Mutating a minibinder against a Filifactor alocis isochorismatase family protein

The starting design is a helical minibinder of 71 residues, modelled with its second and third helices against an isochorismatase family protein from Filifactor alocis. Every structure and binding outcome here is a computational prediction, and none comes from an assay.

Target sequence: MKNRIQDAIFLGIDFQERLMQAVYESEKIIKNEMILRELAKYYDVPIMFTEQYPKGLGSTVEVLRQYQTEENTFSKVVFSAYSDIQERVEELHRRTIILSGSETHICVYQTVKDLLKHGYSVMIVSDAVSSRTLENKEIALQQMEKLGATIVSTEMLVFEFLETATSPYFKHFSKLIK

Starting design: MTLRERLDELYDEARRLTREVGDPEVEKEFSDFRSSLQYADFIPGKNHEGVLRDFIGAAEELLEFIREVAS

Backbone model:
């Protein structure tokens, strides 16, 4: 049985300048996304980003660009990211997608539905997703859980990866969390 | 002229030239621009002026592309 570290891909949906100016608690989800990207980096887990029409909605916010490459960033003009990331996800041979980003009830929601339909296990980092309203975020999380996605927090993932306080990375991540 | 009036001017020109040129690549680029602007108008952020400026820039680039194909 593969453990999470060997089977996961971190996928950040539309952390773009113009969207982050509009969503609920954007500073919080950006901070948590940075923690998730550090986690992926320290454990050598693949990272992917999507951008909805970046010419008009802006690039991924600056603090996250240090984790971007040309090869891990995908532009889209439809709400579900699935068709734009499908080939790369298949090439990585991993079956768990850890999702963050915006908007929870639009691009995140539609991407989750497509991923589940295609047999992926999906985890949603609830404190690293958002919508323009808390109500839409909460409704979308409930719907995605009913569809079979697993809802987690950033801290839950950090401690799942660490496993024990004697991990060589424990000090680093405990400082990032607080 | 407001940012919205400027954007509407560029949009109308791009739409007109796309019809004239009839090139599939131009039609795709215009369609992507149009659908993305419709989405952006639906999600008006508190910084709507910035969205309008970005789409004006995107429209100008689109017009450059259309005119190149037409030449």
């Amino acid at each position: 049985m593969k453990n999470r570290i060997q089977d996961a891909i971190f996928l950040g949906i539309d952390f773009q300048e113009r969207l982050m100016q509009a969503v609920y608690e954007s500073e919080k989800i950006i901070k948590n996304e940075m923690i998730l990207r550090e986690l992926a980096k320290y454990y050598d887990v693949p990272i992917m980003f999507t951008e909805q029409y970046p010419k008009g909605l802006g690039s991924t916010v600056e603090v996250l660009r240090q984790y971007q490459t040309e090869e891990n960033t995908f532009s889209k003009v439809v709400f579900s990211a699935y068709s734009d990331i499908q080939e790369r996800v298949e090439e990585l041979h991993r079956r768990t997608i850890i999702l963050s980003g915006s908007e929870t009830h639009i691009c995140v929601y539609q991407t989750v539905k497509d991923l589940l339909k295609h047999g992926y296990s999906v985890m949603i980092v609830s404190d690293a997703v958002s919508s323009r309203t808390l109500e839409n975020k909460e409704i979308a999380l409930q719907q995605m859980e009913k569809l079979g996605a697993t809802i987690v927090s950033t801290e839950m993932l950090v401690f799942e990866f660490l496993e024990t306080a004697t991990s060589p990375y424990f000090k680093h991540f405990s400082k990032l969390i607080k | 002229m407001t940012l919205r009036e400027r954007l509407d001017e560029l949009y109308d020109e791009a739409r007109r030239l796309t019809r004239e040129v009839g090139d599939p690549e131009v039609e795709k680029e215009f369609s992507d621009f149009r659908s993305s602007l419709q989405y952006a108008d639906f999600i008006p952020g508190k910084n709507h002026e910035g969205v309008l400026r970005d789409f004006i820039g995107a429209a100008e680039e689109l017009l450059e592309f259309i005119r190149e194909v037409a030449s």

On binder helix 2, Asp32 rests against target Val77, Phe33 and Ser36 meet target Tyr53, Tyr39 fits among target Gln52, Leu57 and Phe79, and Phe42 leans on target Arg132. In the following loop, Asn47 hydrogen-bonds to target Gln21. Helix 3 holds target Arg18 through a backbone hydrogen bond from Gly50, packing from Val51 and a salt bridge from Asp54. Binder Asp54 and Phe55 both cover target Gly56, and Phe55 also reaches target Tyr53. Each step mutates the template, meaning the best design so far, and is compared with it.

1. The model says E29Q/G50A/A58H greatly weakens the interface, and it finds no reliable pose. In the template, Glu29 grazes target Lys55, Ala58 grazes target Tyr53 and Lys55, and the Gly50 backbone bonds to target Arg18. Extra bulk at 50 or 58 may crowd these close approaches, but the mutations cannot be judged separately.

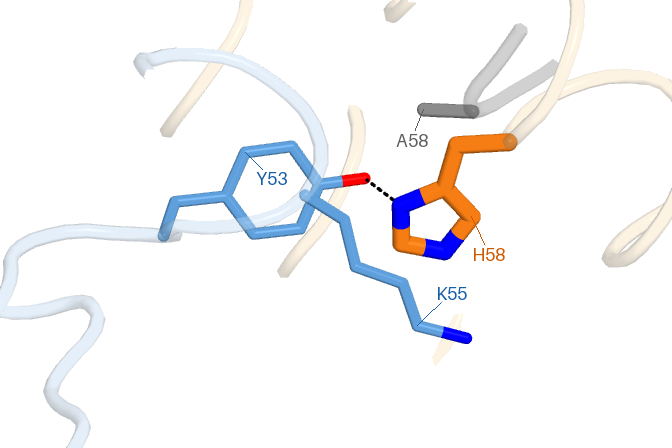
A58H beside target Tyr53 and Lys55, with the old side chain gray, the new one orange and target residues blue. These views use one predicted model apiece and draw its polar contacts as dashes; a bond that most other predictions lack is treated as absent in the text.

2. D54N is evaluated next, and the result is a tighter predicted binder than the template. Asn54 gives up the salt bridge to target Arg18, stays against target Gly56 and gains a hydrogen bond to that glycine's backbone. An amide can donate a hydrogen bond where a carboxylate cannot, which probably suits this exposed backbone. D54N joins the template.

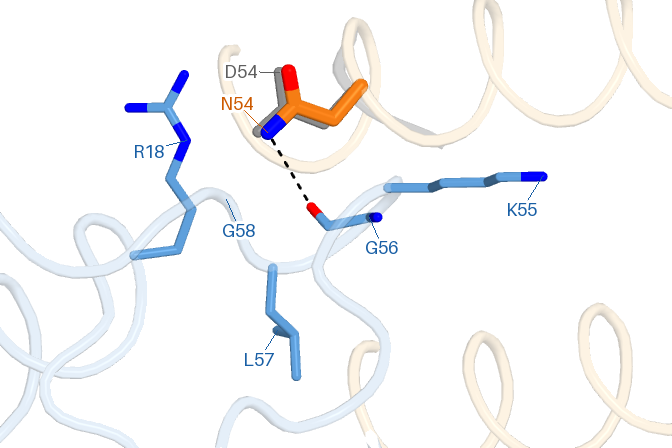
D54N with target Arg18, Lys55, Gly56, Leu57 and Gly58.

3. In the F33G variant, predicted recognition of the target is far poorer than in the template. The phenyl ring lies against target Tyr53, which glycine hardly reaches, and new packing between binder Ala58 and target Lys55 does not compensate. Lost aromatic contact is the likely cause, and glycine may also loosen the helix.

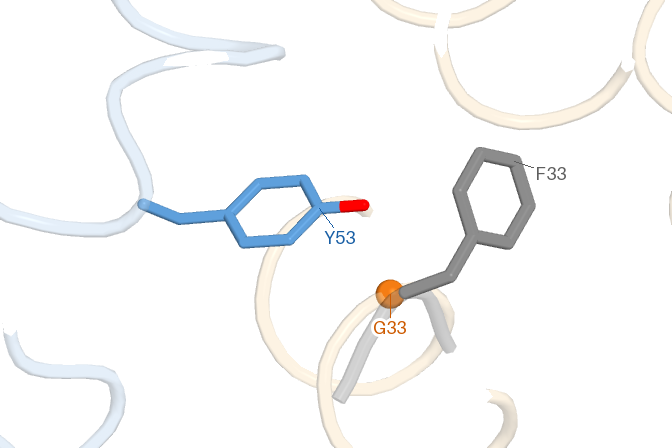
F33G beside target Tyr53.

4. According to the model, A40V/N54K/E61Q weakens the interface severely, leaving no dependable placement. Binder Ala40 and Glu61 only skim target Leu57 and Lys55, respectively, while Asn54 bonds to the target Gly56 backbone. A long, positive lysine near target Arg18 is a plausible problem, though it is not tested alone.

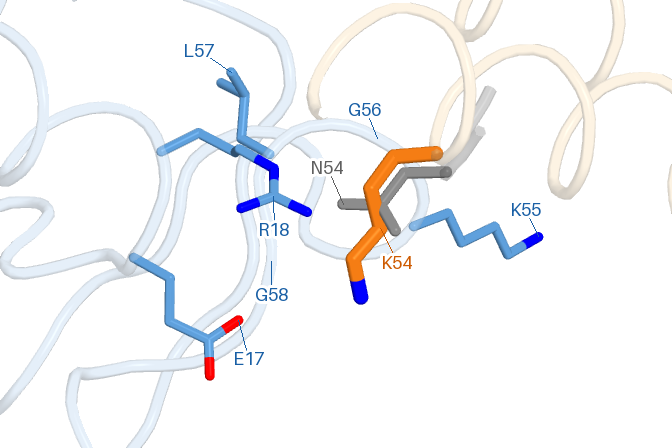
N54K with target Glu17, Arg18 and Lys55 through Gly58.

5. With D32M/F33D/K46N under evaluation, the result is a much looser predicted binder, and its position is uncertain. In the template, Asp32 meets target Val77, Phe33 meets target Tyr53, and Lys46 has no lasting contact. Swapping the ring at 33 for a charge could be enough to explain this, given step 3.

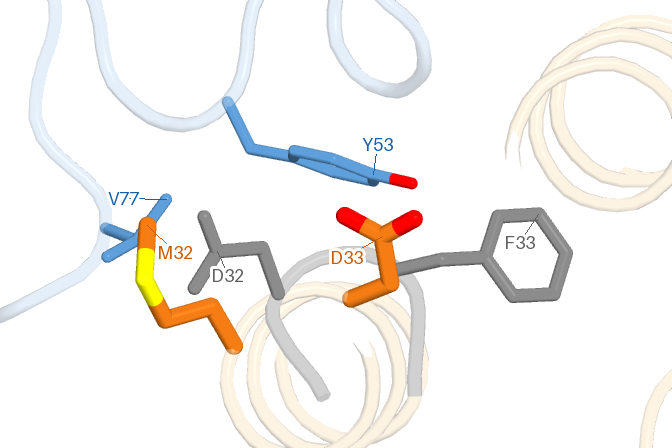
D32M/F33D with target Tyr53 and Val77.

6. In the I43M/V51I/N54F variant, computed recognition is much poorer, with no convincing complex. The template sets Ile43 against target Arg132 and Val51 against target Arg18. Both replacements stay hydrophobic but change shape, while phenylalanine at 54 cannot make a side-chain hydrogen bond to target Gly56. Any of these could contribute.

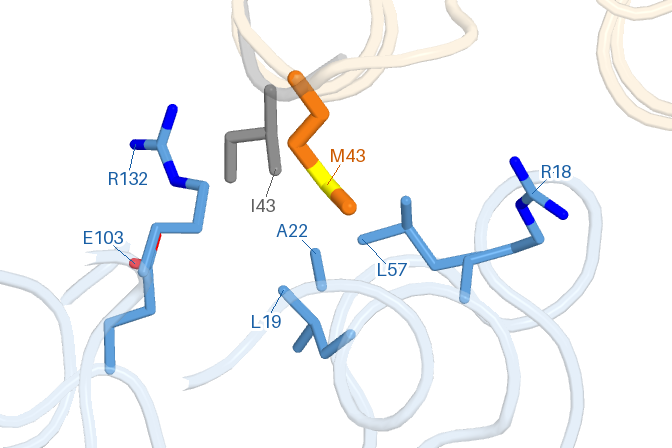
I43M among target residues including Arg18, Leu19 and Arg132.

7. The model has F33Y/N47E/N54E weakening the interface sharply. The new side chains still lie against target Tyr53, Gln21 and Gly56, respectively, but the hydrogen bond to the Gly56 backbone is gone. That fits a need for an amide at 54, although the added hydroxyl and negative charges may also cost something.

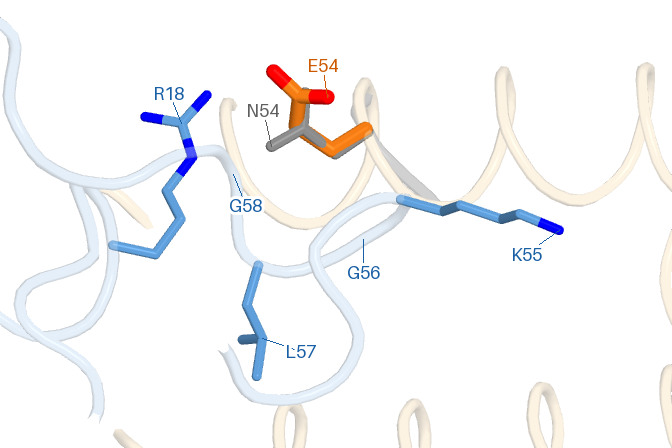
N54E with target Arg18 and Lys55 through Gly58.

8. The candidate is now D32E/Y39S/E61R, and it is predicted to bind far more loosely, without a trustworthy pose. Binder Asp32 contacts target Val77 and Glu61 brushes target Lys55, whereas Tyr39 spans target Gln52, Leu57 and Phe79. Serine is too small to fill that space, making Y39S the leading suspect.

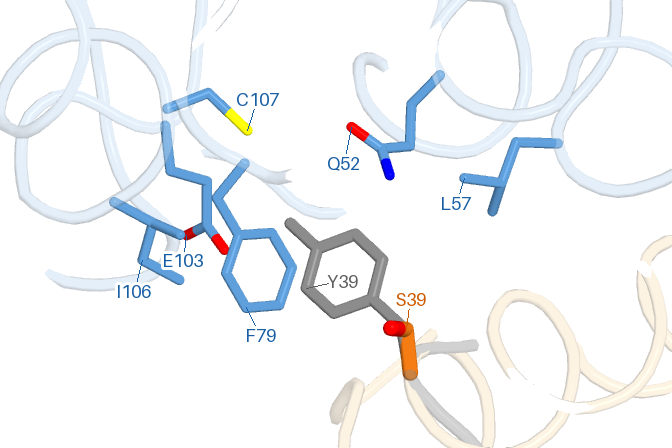
Y39S, laid onto the earlier design's pose, with target residues including Gln52, Leu57 and Phe79.

9. For E29Q/S35E/E61I, predicted recognition falls far below the template's, and the binder cannot be placed reliably. Binder Glu29 has no stable contact in this template, and Ser35 and Glu61 merely graze target Val77 and Lys55, respectively. These light contacts do not explain so large a loss.

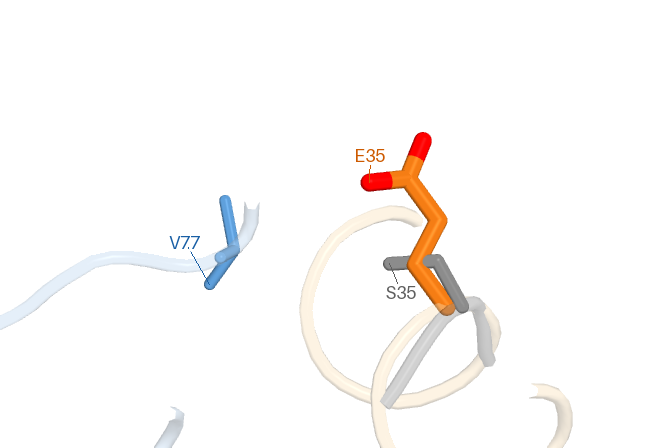
S35E, laid onto the earlier design's pose, beside target Val77.

10. The model says E25R/D32E/P44L greatly strengthens the interface. Where Pro44 only skims target Ala22, Leu44 settles against target Arg18. Glu32 keeps the contact with target Val77, position 25 has no persistent partner before or after, and binder Phe42 loses its contact with target Arg132. Leucine may help by covering the arginine's nonpolar stem or easing the end of helix 2, but no variant isolates it. All three mutations join the template.

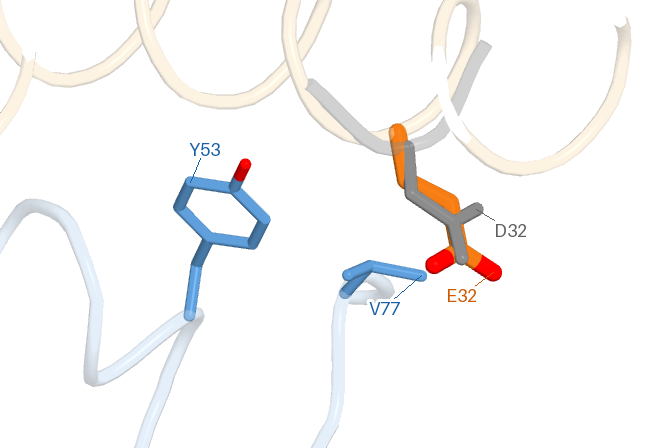
D32E with target Tyr53 and Val77.

11. R6E is up next, and the result is predicted to bind about as tightly as the template. Neither side chain engages the target from helix 1, which probably explains why the charge reversal is tolerated. The template keeps Arg6.

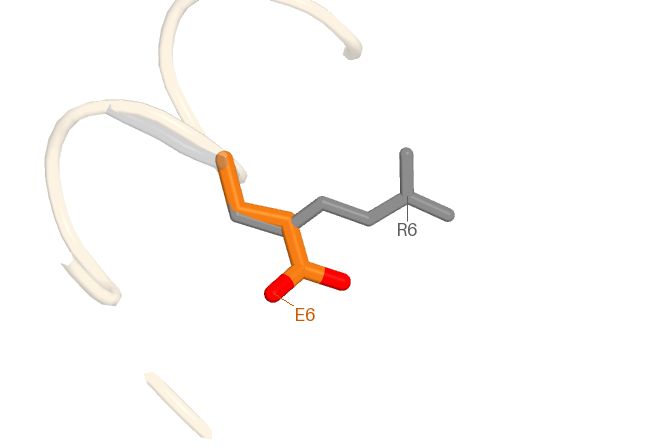
R6E, with no target residue close enough to draw.

12. In the F55L variant, modelled recognition is far poorer. Leucine still covers target Gly56 but loses the contact with target Tyr53. Being hydrophobic seems insufficient here, and the ring's reach and flat face probably matter.

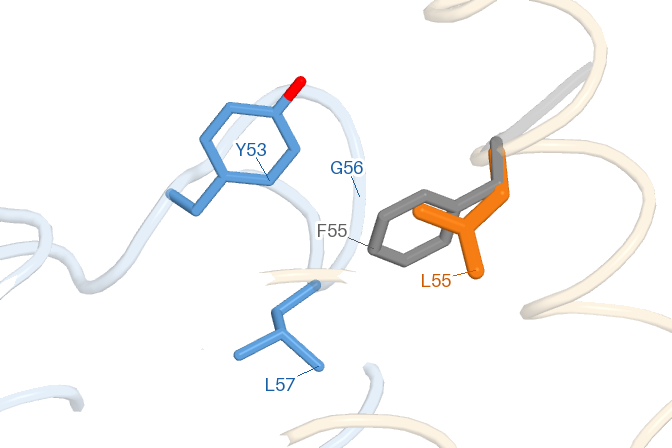
F55L with target Tyr53, Gly56 and Leu57.

13. The model finds that N54V weakens the interface drastically and leaves the pose unresolved. Valine has no side-chain donor for the target Gly56 backbone, and its branched shape is less comfortable in a helix. This single mutation supports the inference that the Asn54 hydrogen bond matters.

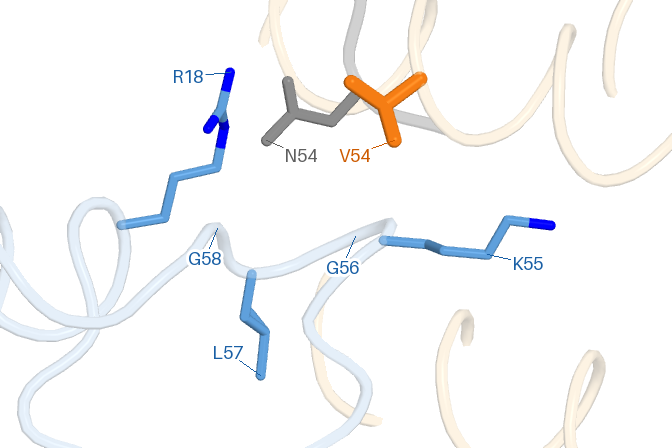
N54V with target Arg18 and Lys55 through Gly58.

14. Evaluating L44Y gives a much looser predicted binder than the template. Tyrosine stays against target Arg18 and adds hydrogen bonds to the backbone of target Arg18 and Leu19, while binder Ala58 gains contact with target Lys55. These gains do not account for the result. Fitting a larger ring and burying its hydroxyl might cost more than the bonds return.

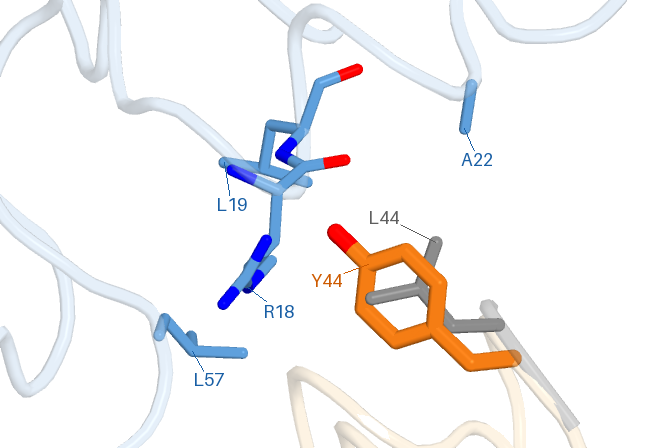
L44Y with target Arg18, Leu19, Ala22 and Leu57.

15. In the E9A/Y11S/D41Y variant, predicted recognition is about equal to the template's. Positions 9 and 11 on helix 1 and 41 on helix 2 make no sustained target contact before or after, so little change is unsurprising. None of these mutations is kept.

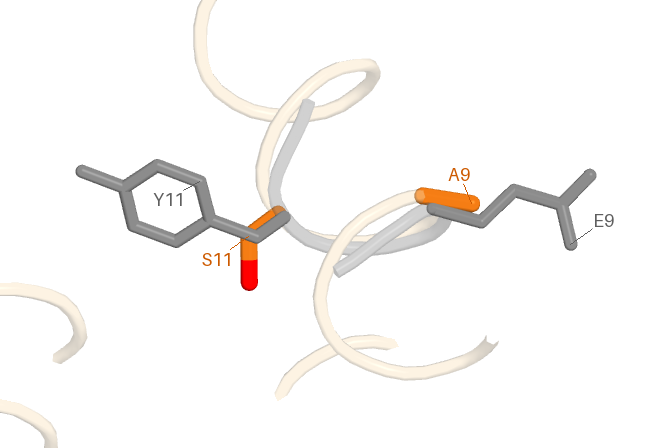
E9A/Y11S, with no target residue near enough to show.

16. By the model's account, S36N/G50S/F55Q weakens the interface badly, with no credible pose. In the template, Ser36 sits against target Tyr53, Gly50 just brushes target Arg18, and Phe55 bridges target Tyr53 and Gly56. Losing that ring echoes step 12, and enlarging the small residues may add crowding.

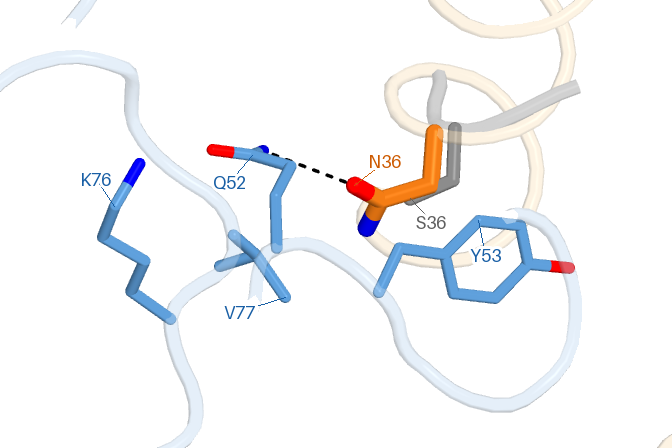
S36N with target Gln52, Tyr53, Lys76 and Val77.

17. The next candidate, F33M/S36D/Y39M, is expected to bind far more loosely, and its placement is unclear. It alters both helix 2 contacts with target Tyr53 and removes the ring lying against target Gln52, Leu57 and Phe79. Flexible methionines may be poor substitutes for flat rings, and Asp36 could bury a charge.

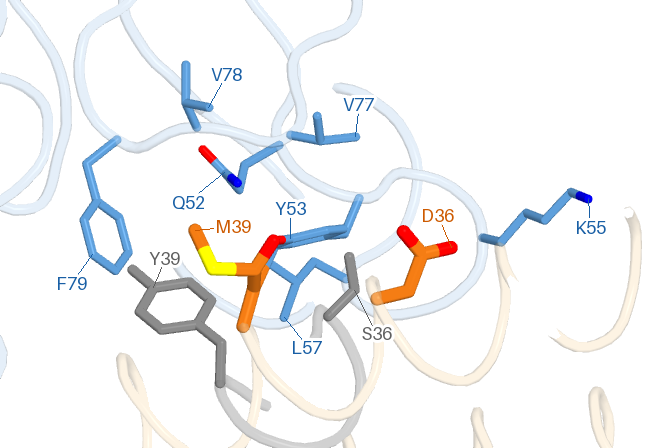
S36D/Y39M with target residues including Gln52, Tyr53, Leu57 and Phe79.

18. With Q38R, computed recognition roughly matches the template's. Although position 38 neighbours binder Tyr39, neither glutamine nor arginine holds a target contact there, so the swap probably leaves the binding face alone. Gln38 stays.

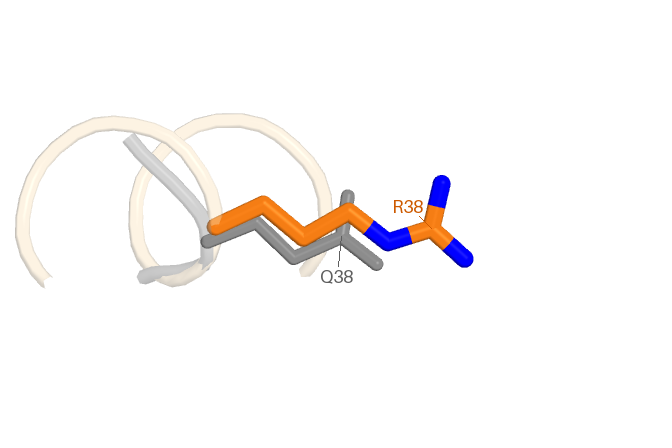
Q38R, with no target residue within drawing range.

The best design overall is the one from step 10, carrying E25R/D32E/P44L/D54N. It is predicted to bind far better than the starting design, and its interface is modelled with confidence.

Final design: MTLRERLDELYDEARRLTREVGDPRVEKEFSEFRSSLQYADFILGKNHEGVLRNFIGAAEELLEFIREVAS

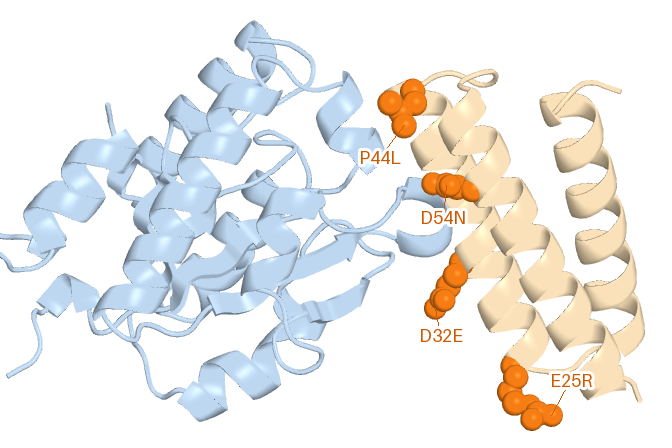
The whole final complex, with the target pale blue, the binder pale orange and side chains that differ from the start as orange spheres.

For this target, the predictions favor an aromatic centre on the binder: Phe33 and Phe55 against target Tyr53, and Tyr39 against target Gln52, Leu57 and Phe79. Single mutations support both phenylalanines, while the case for Tyr39 and the small Ser36 rests on combined changes. At binder position 54 they favor asparagine, a short amide that bonds to the target Gly56 backbone, even over an aspartate that forms a salt bridge.

Around that centre, the favored design places aliphatic Leu44 and Val51 against target Arg18, and Ile43 against target Leu19 and Arg132. Binder Glu32 meets target Val77, and His48 hydrogen-bonds to target Gln21. The predictions argue against shrinking the central rings, replacing Asn54 or putting tyrosine at 44, and they suggest caution with bulk or charge at lightly touching edge positions. The changes tried at binder positions 6, 9, 11, 38 and 41 are tolerated but offer no predicted gain.